# Designing a nanobody against an anti-anti-sigma factor

The target is an anti-anti-sigma factor from Catenuloplanes.

Target sequence: MKSEDGEGTIRLSISGDVDNDVAPALTDIIANAADQPGTGPIVVDLDRVSALTAAGIRALLEGRAAAERCDRPYRIVNVHDETAGHALRVSGLADIAEPVTVVHQRR

Starting nanobody, numbered sequentially along the chain: QVQLVESGGGLVQVGGSLRLSCVVSGSFSSDSILGWYRQAPGKRREMVADIASDILIIYAGSVKGRFTISRDNAKKTSYLQMNNVKPEDTGVYYCRLVLSGVYWGQGTQVTVSS

Structure prediction before any mutation:
Amino acid sequence: MKSEDGEGTIRLSISGDVDNDVAPALTDIIANAADQPGTGPIVVDLDRVSALTAAGIRALLEGRAAAERCDRPYRIVNVHDETAGHALRVSGLADIAEPVTVVHQRR
Amino acid sequence: QVQLVESGGGLVQVGGSLRLSCVVSGSFSSDSILGWYRQAPGKRREMVADIASDILIIYAGSVKGRFTISRDNAKKTSYLQMNNVKPEDTGVYYCRLVLSGVYWGQGTQVTVSS
């Protein structure tokens, strides 16, 4: 969500299944965000993601590459293990993937 | 040929609301990316929001839950609902479409007065 975002941060909210139907648009929207003026992070918020397929993983990898070409930090946040966490670990994105923060567990 | 026409700009009081609309004529797809960008005098143009679908939405941090982008594919229209506007929201707001290429509207002026 947007509560912790600074002025230079660009946050992408995704919900539902991130699959072949969505992946090309996801790649494009991240790449376009990375091209924007400023150096704040690109934050991909997976809190509402129901499923993350191989195509979705590819799109996130391409998004990271785009952010890196523009010298922008790239974070994947609010990762739920049951929907996206495993896929991210086996795909080499674990180092930039942050698990969901449960407020009552993480004061 | 693709054309984008913005409407809804104008003068709004601090804390007020304004709704911008952008109608696309010509080629359009539900897979397209629609967005709103703004440029204040003396500043570079910045992204305000992009929407690829009802599940792929991106916002600049500066609009902190005050702005909502939406789209109506049947009407080929993008909307930007601006709530609780601030002086720093003043600028020219441009509609943007990414399809086979990148297309821009002519811009609509939003002026936030105290």

Every structure and binding outcome here is a computational prediction, and none comes from an assay.

## CDR2 and its surroundings

If the binder carried F28I and D50E, would its predicted binding get stronger? Yes, much stronger. The starting design has no reliable docked position, and this one does. Its Glu50, in CDR2, grazes Ile29 and Asn32 on the target's helix, while Ile28, in CDR1, makes no lasting contact. Such light contacts hardly explain the gain. The pair is carried forward as the incumbent, the design to beat.

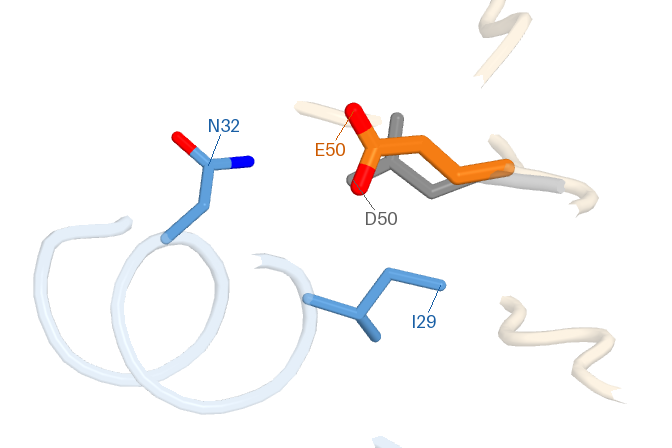
D50E beside target Ile29 and Asn32, with the old side chain in gray, the new one in orange and target residues in blue. Each close-up shows one of several predicted models, with close polar atoms joined by dashes; a bond that most other predictions lack is treated as absent in the text.

Is the design with L56Y, I57Y and I58V a predicted improvement over the incumbent? No, it is a long step backward, with no convincing pose. In the incumbent, Leu56 nestles among target Ile14, Val22, Ala25, Leu26 and Ile29. Binder Ile57 pairs its backbone with target Ser13, and Ile58 rests on target Ile10, Leu12 and Ile29. A large tyrosine with a polar tip may not fit leucine's hydrophobic niche, though it is not tested alone.

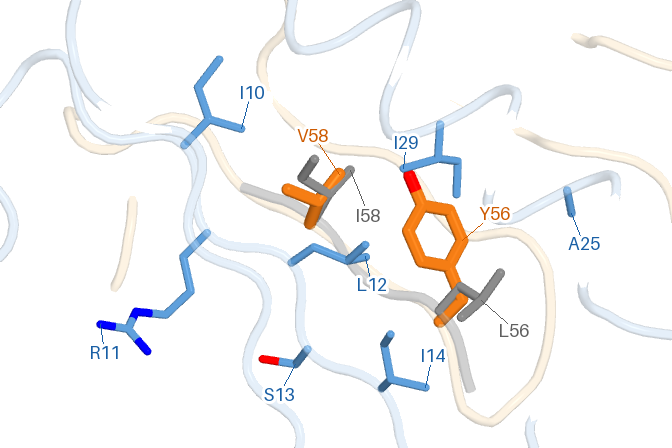
L56Y and I58V, laid onto the incumbent's pose, near target Ile10 to Ile14, Ala25 and Ile29.

Do E50V and I58W make a weaker or stronger partner in the model? Far weaker, it appears, and the docking becomes uncertain. Valine removes a polar group near target Asn32, while tryptophan brings a double ring where isoleucine fitted against target Leu12 and its neighbors. Either could be responsible.

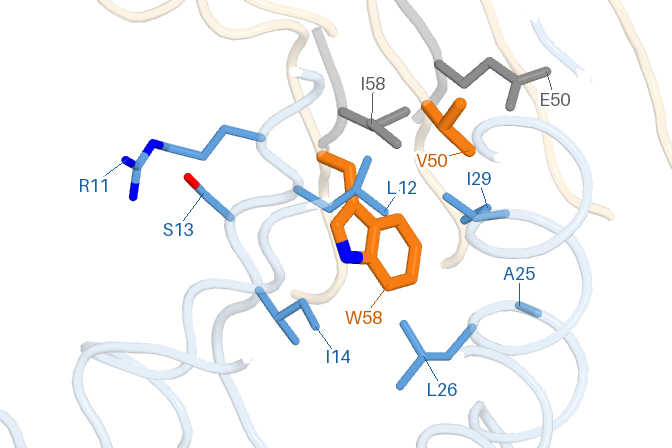
I58W and E50V near target Leu12, Ile14, Leu26 and Ile29.

Would D31S, S53L and I57Y strengthen the modelled binding? Yes, and all three join the incumbent. Binder Ser53 had no stable contact, whereas Leu53 lies against target Val22, a natural hydrophobic match. Ser31 gives up the aspartate's faint contact with target Asp21 and Ala25, perhaps easing repulsion between two acids. Tyr57 keeps the backbone hydrogen bond to target Ser13, and binder Glu50 settles onto target Ile29. The credit belongs to the set.

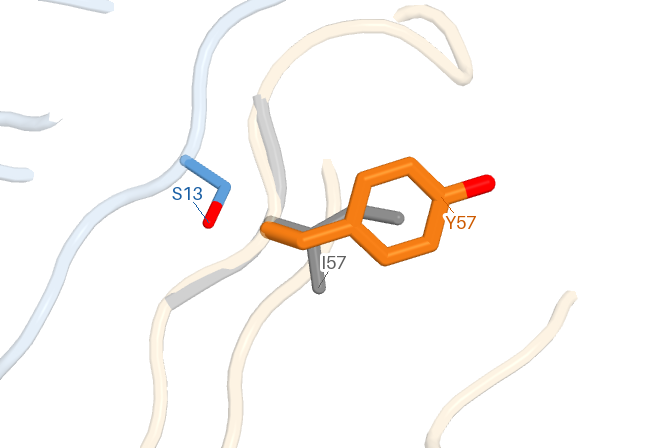
I57Y beside target Ser13.

Are E50D and I58V expected to improve on the incumbent? Yes, they are an improvement, and both are kept. Asp50 restores the starting residue and, like the glutamate, lies on target Ile29 and hydrogen-bonds to Asn32. Val58 lets go of target Ile10 but holds Leu12 and Ile29. Elsewhere, binder Tyr37 gains packing and a hydrogen bond with target Gln36, binder Met47 loses its backbone bond to that residue, and Leu53 reaches target Ala25. Two shorter side chains may let the surfaces seat better.

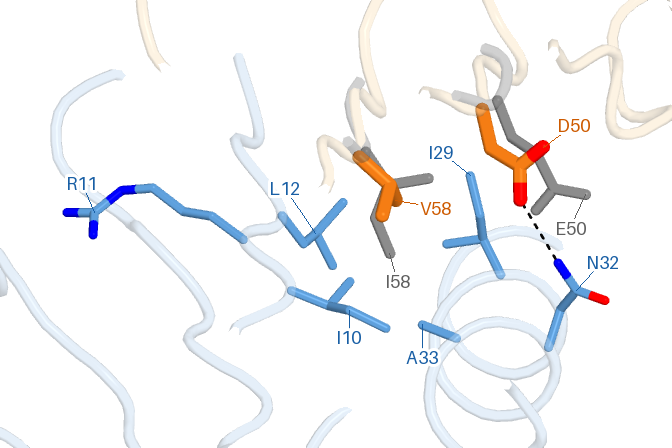
I58V and E50D near target Ile10, Leu12, Ile29 and Asn32.

## Along the target's helix

Is the design with S31V and R96T a weaker or stronger predicted partner? Much weaker. Arg96, in CDR3, hydrogen-bonds to target Asn32, and the short threonine makes no such contact. Binder Tyr37 also loses its bond to Asn32, and Leu53 slips off target Ala25. Val31 gives up only a glancing contact with Ala25, so the thinner bonding around Asn32 is a plausible cause, though not an isolated one.

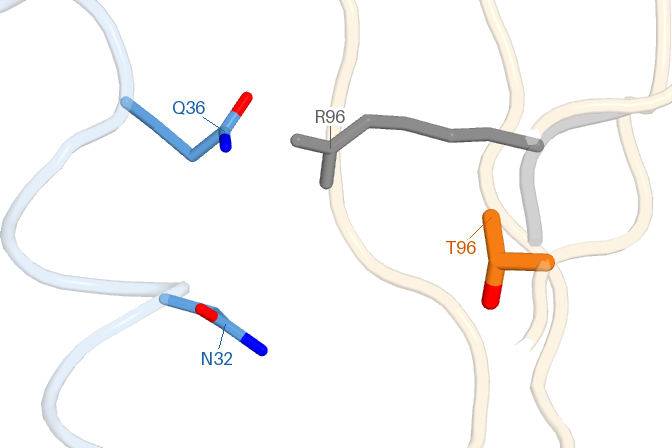
R96T near target Asn32 and Gln36.

If the binder carried I51L and A52W, would its computed binding get stronger? No, it would weaken sharply, leaving no dependable pose. Binder Ile51 and Ala52 each just brush target Ile29. Light contact need not mean spare room: a tryptophan this close to the helix may prevent the rest of CDR2 from seating.

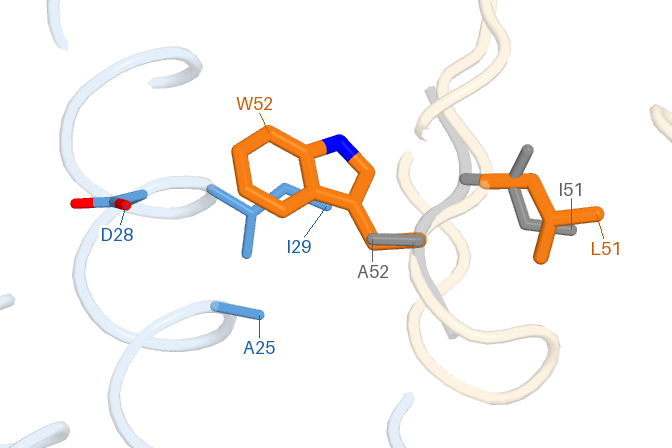
A52W and I51L near target Ala25, Asp28 and Ile29.

Do L53F and Y57W improve on the incumbent in the prediction? No, they are on par, and the incumbent stays. Phe53 keeps target Val22 and Ala25 and adds Asp21, while Trp57 preserves the backbone bond to target Ser13. Binder Ile33, Glu46 and Met47 pick up contacts, but Tyr37 loses target Gln36 and Asp50 loses its packing on target Ile29. The gains and losses seem to cancel.

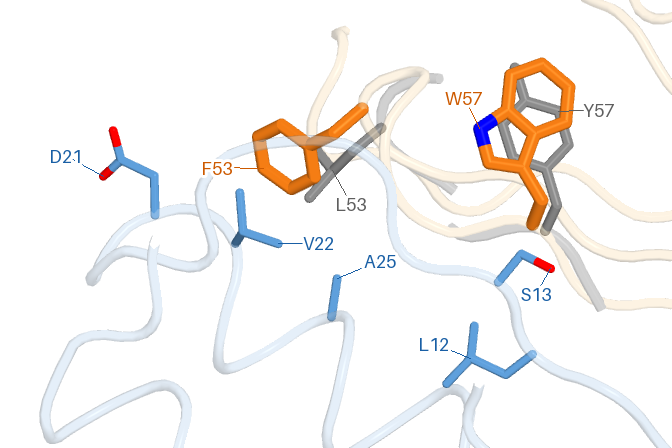
L53F and Y57W near target Ser13, Asp21, Val22 and Ala25.

## Along the target's strand

Do Y59R and V98F give a weaker or stronger partner in the model? Weaker, it appears. Arg59 retains the tyrosine's backbone bond to target Arg11, packs against that residue and forms a salt bridge with target Asp5. It also puts a positive charge beside Arg11, and the repulsion may outweigh the salt bridge. Binder position 98 has no lasting target contact as valine or phenylalanine, although an indirect effect is possible.

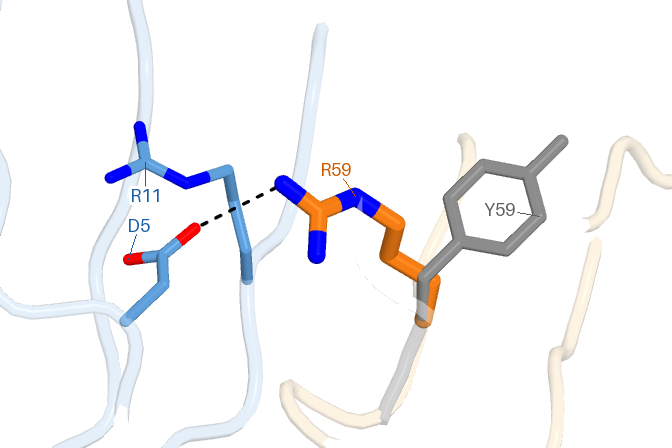
Y59R with target Asp5 and Arg11.

Would I51E and V58A make the predicted binding stronger? No, it would stay about the same, so neither is adopted. Glu51 only skims target Ile29, as isoleucine did. Ala58 keeps target Leu12 but no longer reaches Ile29. Binder Tyr37 loses its hydrogen bond to target Gln36, and Leu53 leaves target Ala25. In possible compensation, binder Lys64 forms a salt bridge with target Asp5 and Met47 regains its backbone bond to Gln36.

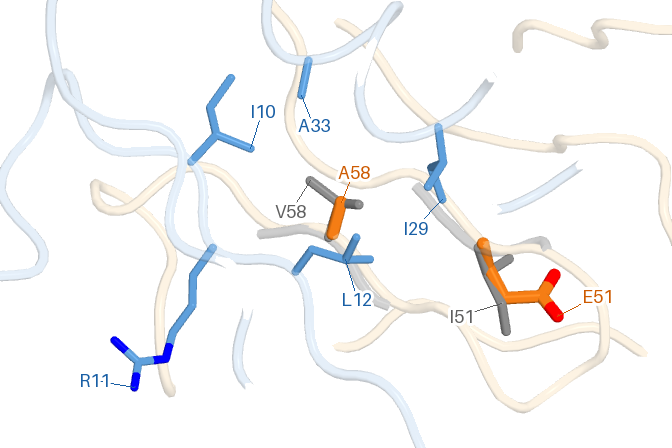
V58A and I51E near target Ile10, Leu12 and Ile29.

Is the design with D50G, I55V and Y57L a computed improvement? No, it falls far behind and has no trustworthy pose. Glycine removes the side chain that met target Ile29 and Asn32. Valine shortens binder Ile55, which lay on target Ser15 and Val22 while pairing its backbone with Ser15. Leu57 could in principle keep the tyrosine's backbone bond to target Ser13, so the other two substitutions are likelier suspects.

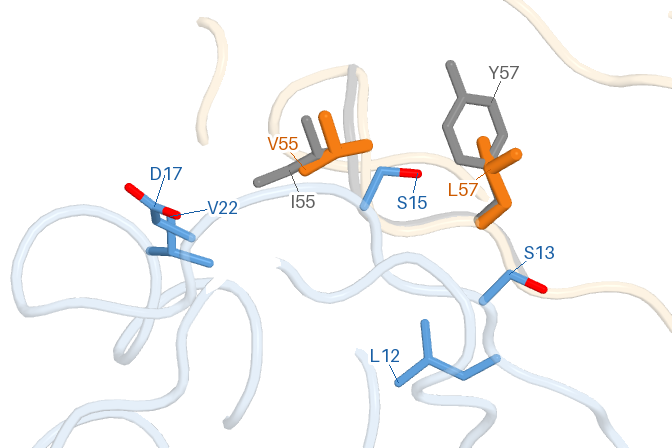
I55V and Y57L, laid onto the incumbent's pose, near target Ser13, Ser15 and Val22.

## Between strand and helix

Are A52I and Y57V predicted to make a weaker or stronger partner? Far weaker, again without a settled pose. Binder Ala52 sat lightly against target Ile29, and a branched isoleucine may crowd the helix, as suspected for tryptophan. Tyr57 bonded to target Ser13 through backbone atoms that valine also has, which points suspicion toward position 52.

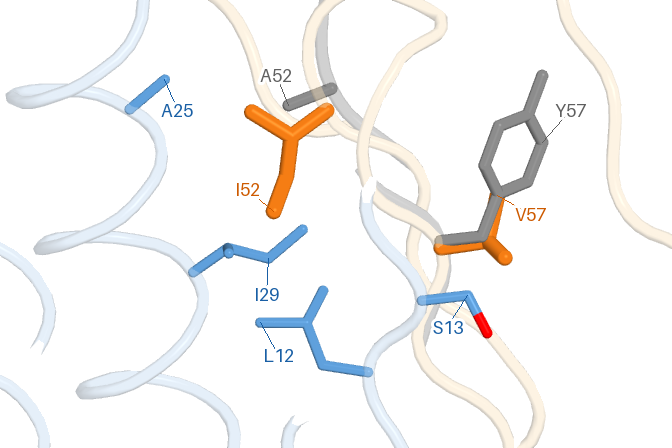
A52I and Y57V, laid onto the incumbent's pose, near target Leu12, Ser13, Ala25 and Ile29.

If the binder carried S31L and V58I, would its modelled binding get stronger? No, it would weaken greatly. Ile58 recovers target Ile10 alongside Leu12 and Ile29, and Leu31 grazes target Asp21 as well as the Ala25 that serine brushed. Nothing is visibly lost, so the contacts do not explain the drop. Both designs with a hydrophobic residue at binder position 31 fare badly, but each carries another substitution.

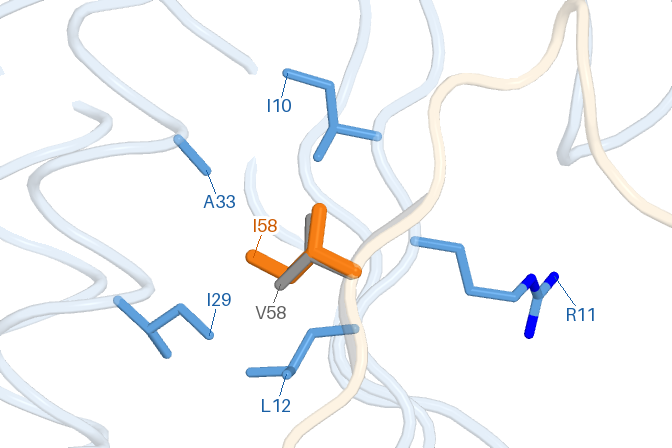
V58I near target Ile10, Leu12, Ile29 and Ala33.

Is the design with L53V and I55M an improvement in predicted binding? No, it is a large step backward. The shorter Val53 loses target Val22 and Ala25. Met55 keeps its backbone bond and packing with target Ser15 but also leaves Val22, as does binder Leu56. New contacts from Leu56 to target Leu12 and from Tyr57 to target Ser13 evidently fail to compensate. Uncovering the hydrophobic Val22 is the likely cost.

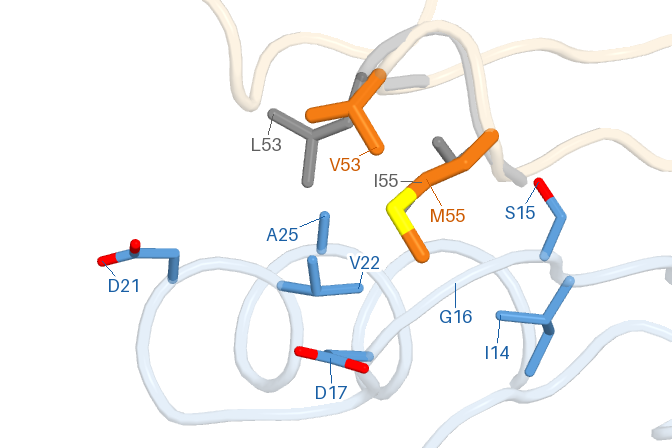
I55M and L53V near target Ser15, Asp21, Val22 and Ala25.

Do L53F and Y57V make a weaker or stronger partner in the model? Apparently neither, so the incumbent remains. Phe53 again adds target Asp21 to Val22 and Ala25, and Val57 maintains the backbone bond to target Ser13, while binder Tyr37 loses target Gln36. With Phe53 present, valine and tryptophan at 57 perform alike. That suggests the backbone matters most there, and strengthens the case against the earlier A52I.

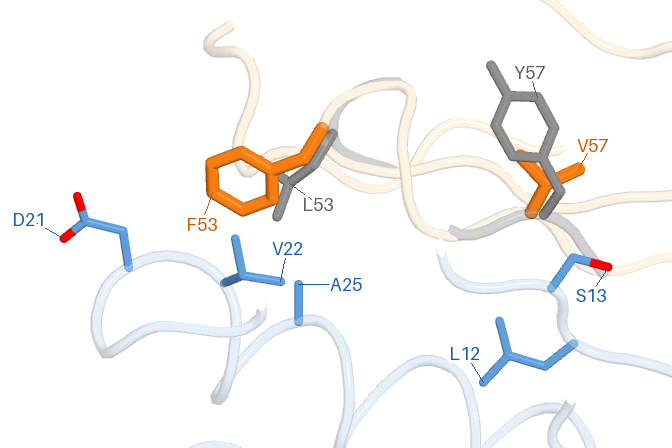
L53F and Y57V near target Ser13, Asp21, Val22 and Ala25.

Would Y57T, V58T and S100R strengthen the computed binding? No, they would weaken it. Thr57 keeps the backbone bond to target Ser13, and binder position 100 makes no stable contact before or after. Thr58 touches target Ile10 as well as Leu12 and Ile29, and binder Ile33 gains target Asn32. Threonine resembles valine in shape, but placing its hydroxyl among hydrophobic side chains may carry a penalty.

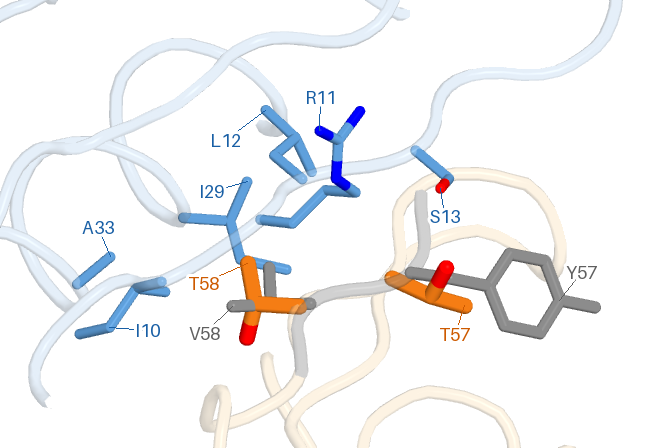
V58T and Y57T near target Ile10, Leu12, Ser13 and Ile29.

Are Y57W and Y59P expected to improve on the incumbent? No, they are a major setback, and no clear pose emerges. Binder Tyr57 and Tyr59 pair their backbones with target Ser13 and Arg11. Tryptophan at 57 was tolerated earlier, so proline is the probable cause: it has no backbone NH to donate and distorts an extended strand.

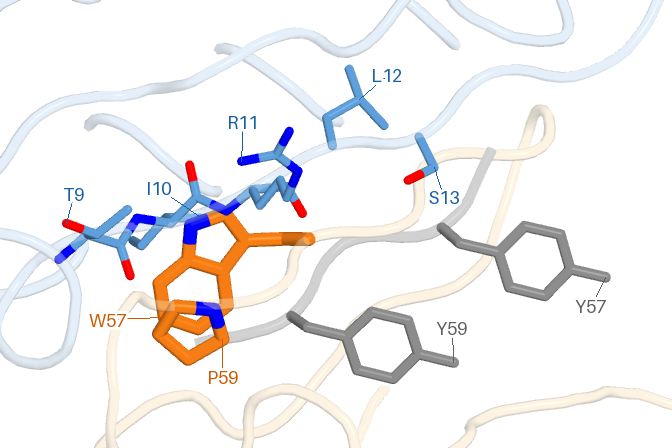
Y57W and Y59P, laid onto the incumbent's pose, beside target Thr9 to Ser13.

Is the design with D50S and A52V a weaker or stronger predicted partner? Much weaker, and the binder shifts position. Ser50 still touches target Ile29 but loses the hydrogen bond to Asn32. Val52 meets target Val22 and Ala25, where alanine only brushed Ile29. Binder Ile33, Leu53 and Ile55 gain target Ala25, Asp21 and Asp17 respectively, while Tyr37 and Met47 lose target Gln36. Extra bulk at 52 and a lost anchor at 50 may both displace the binder.

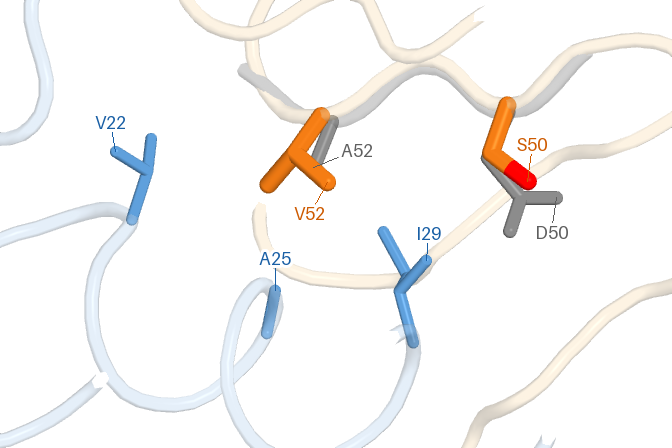
D50S and A52V near target Val22, Ala25 and Ile29, with the old binder laid onto the new pose.

## What the target wants

The best design overall carries F28I, D31S, S53L, I57Y and I58V, with position 50 back at aspartate. It is predicted to bind far better than the start, through a confidently modelled interface.

Its sequence: QVQLVESGGGLVQVGGSLRLSCVVSGSISSSSILGWYRQAPGKRREMVADIALDILYVYAGSVKGRFTISRDNAKKTSYLQMNNVKPEDTGVYYCRLVLSGVYWGQGTQVTVSS

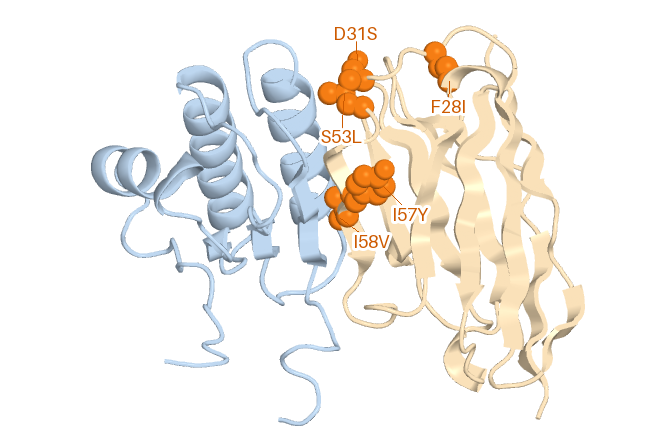
The whole final complex, with the target in pale blue, the binder in pale orange and side chains that differ from the start as orange spheres.

The predictions favor a binder that pairs with the target's strand while covering the neighboring helix. Binder residues 55, 57 and 59 form backbone bonds to target Ser15, Ser13 and Arg11, and framework Gly61 and Ser62 continue to target Thr9 and Gly6. Position 57 accepts side chains from valine to tryptophan, whereas 59 does best without proline or a positive charge beside target Arg11.

Between strand and helix, the models favor hydrophobic side chains of the right size: leucine or phenylalanine at 53 and isoleucine at 55 to cover target Val22, leucine at 56, and a small nonpolar residue at 58 against target Leu12. Farther along, they favor an acidic residue at 50, with Tyr37 and Arg96, to hydrogen-bond to target Asn32. Binder Ile33 rests on target Asp28 and Ile29, and Met47 on target Ile10, Ala33 and Gln36.

Since the substitutions always came in groups, these preferences are inferences. They argue against anything larger than alanine at 52, large aromatics at 56 or 58, hydrophobic residues at 31, and changes that uncover target Val22 or strip hydrogen bonds from target Asn32.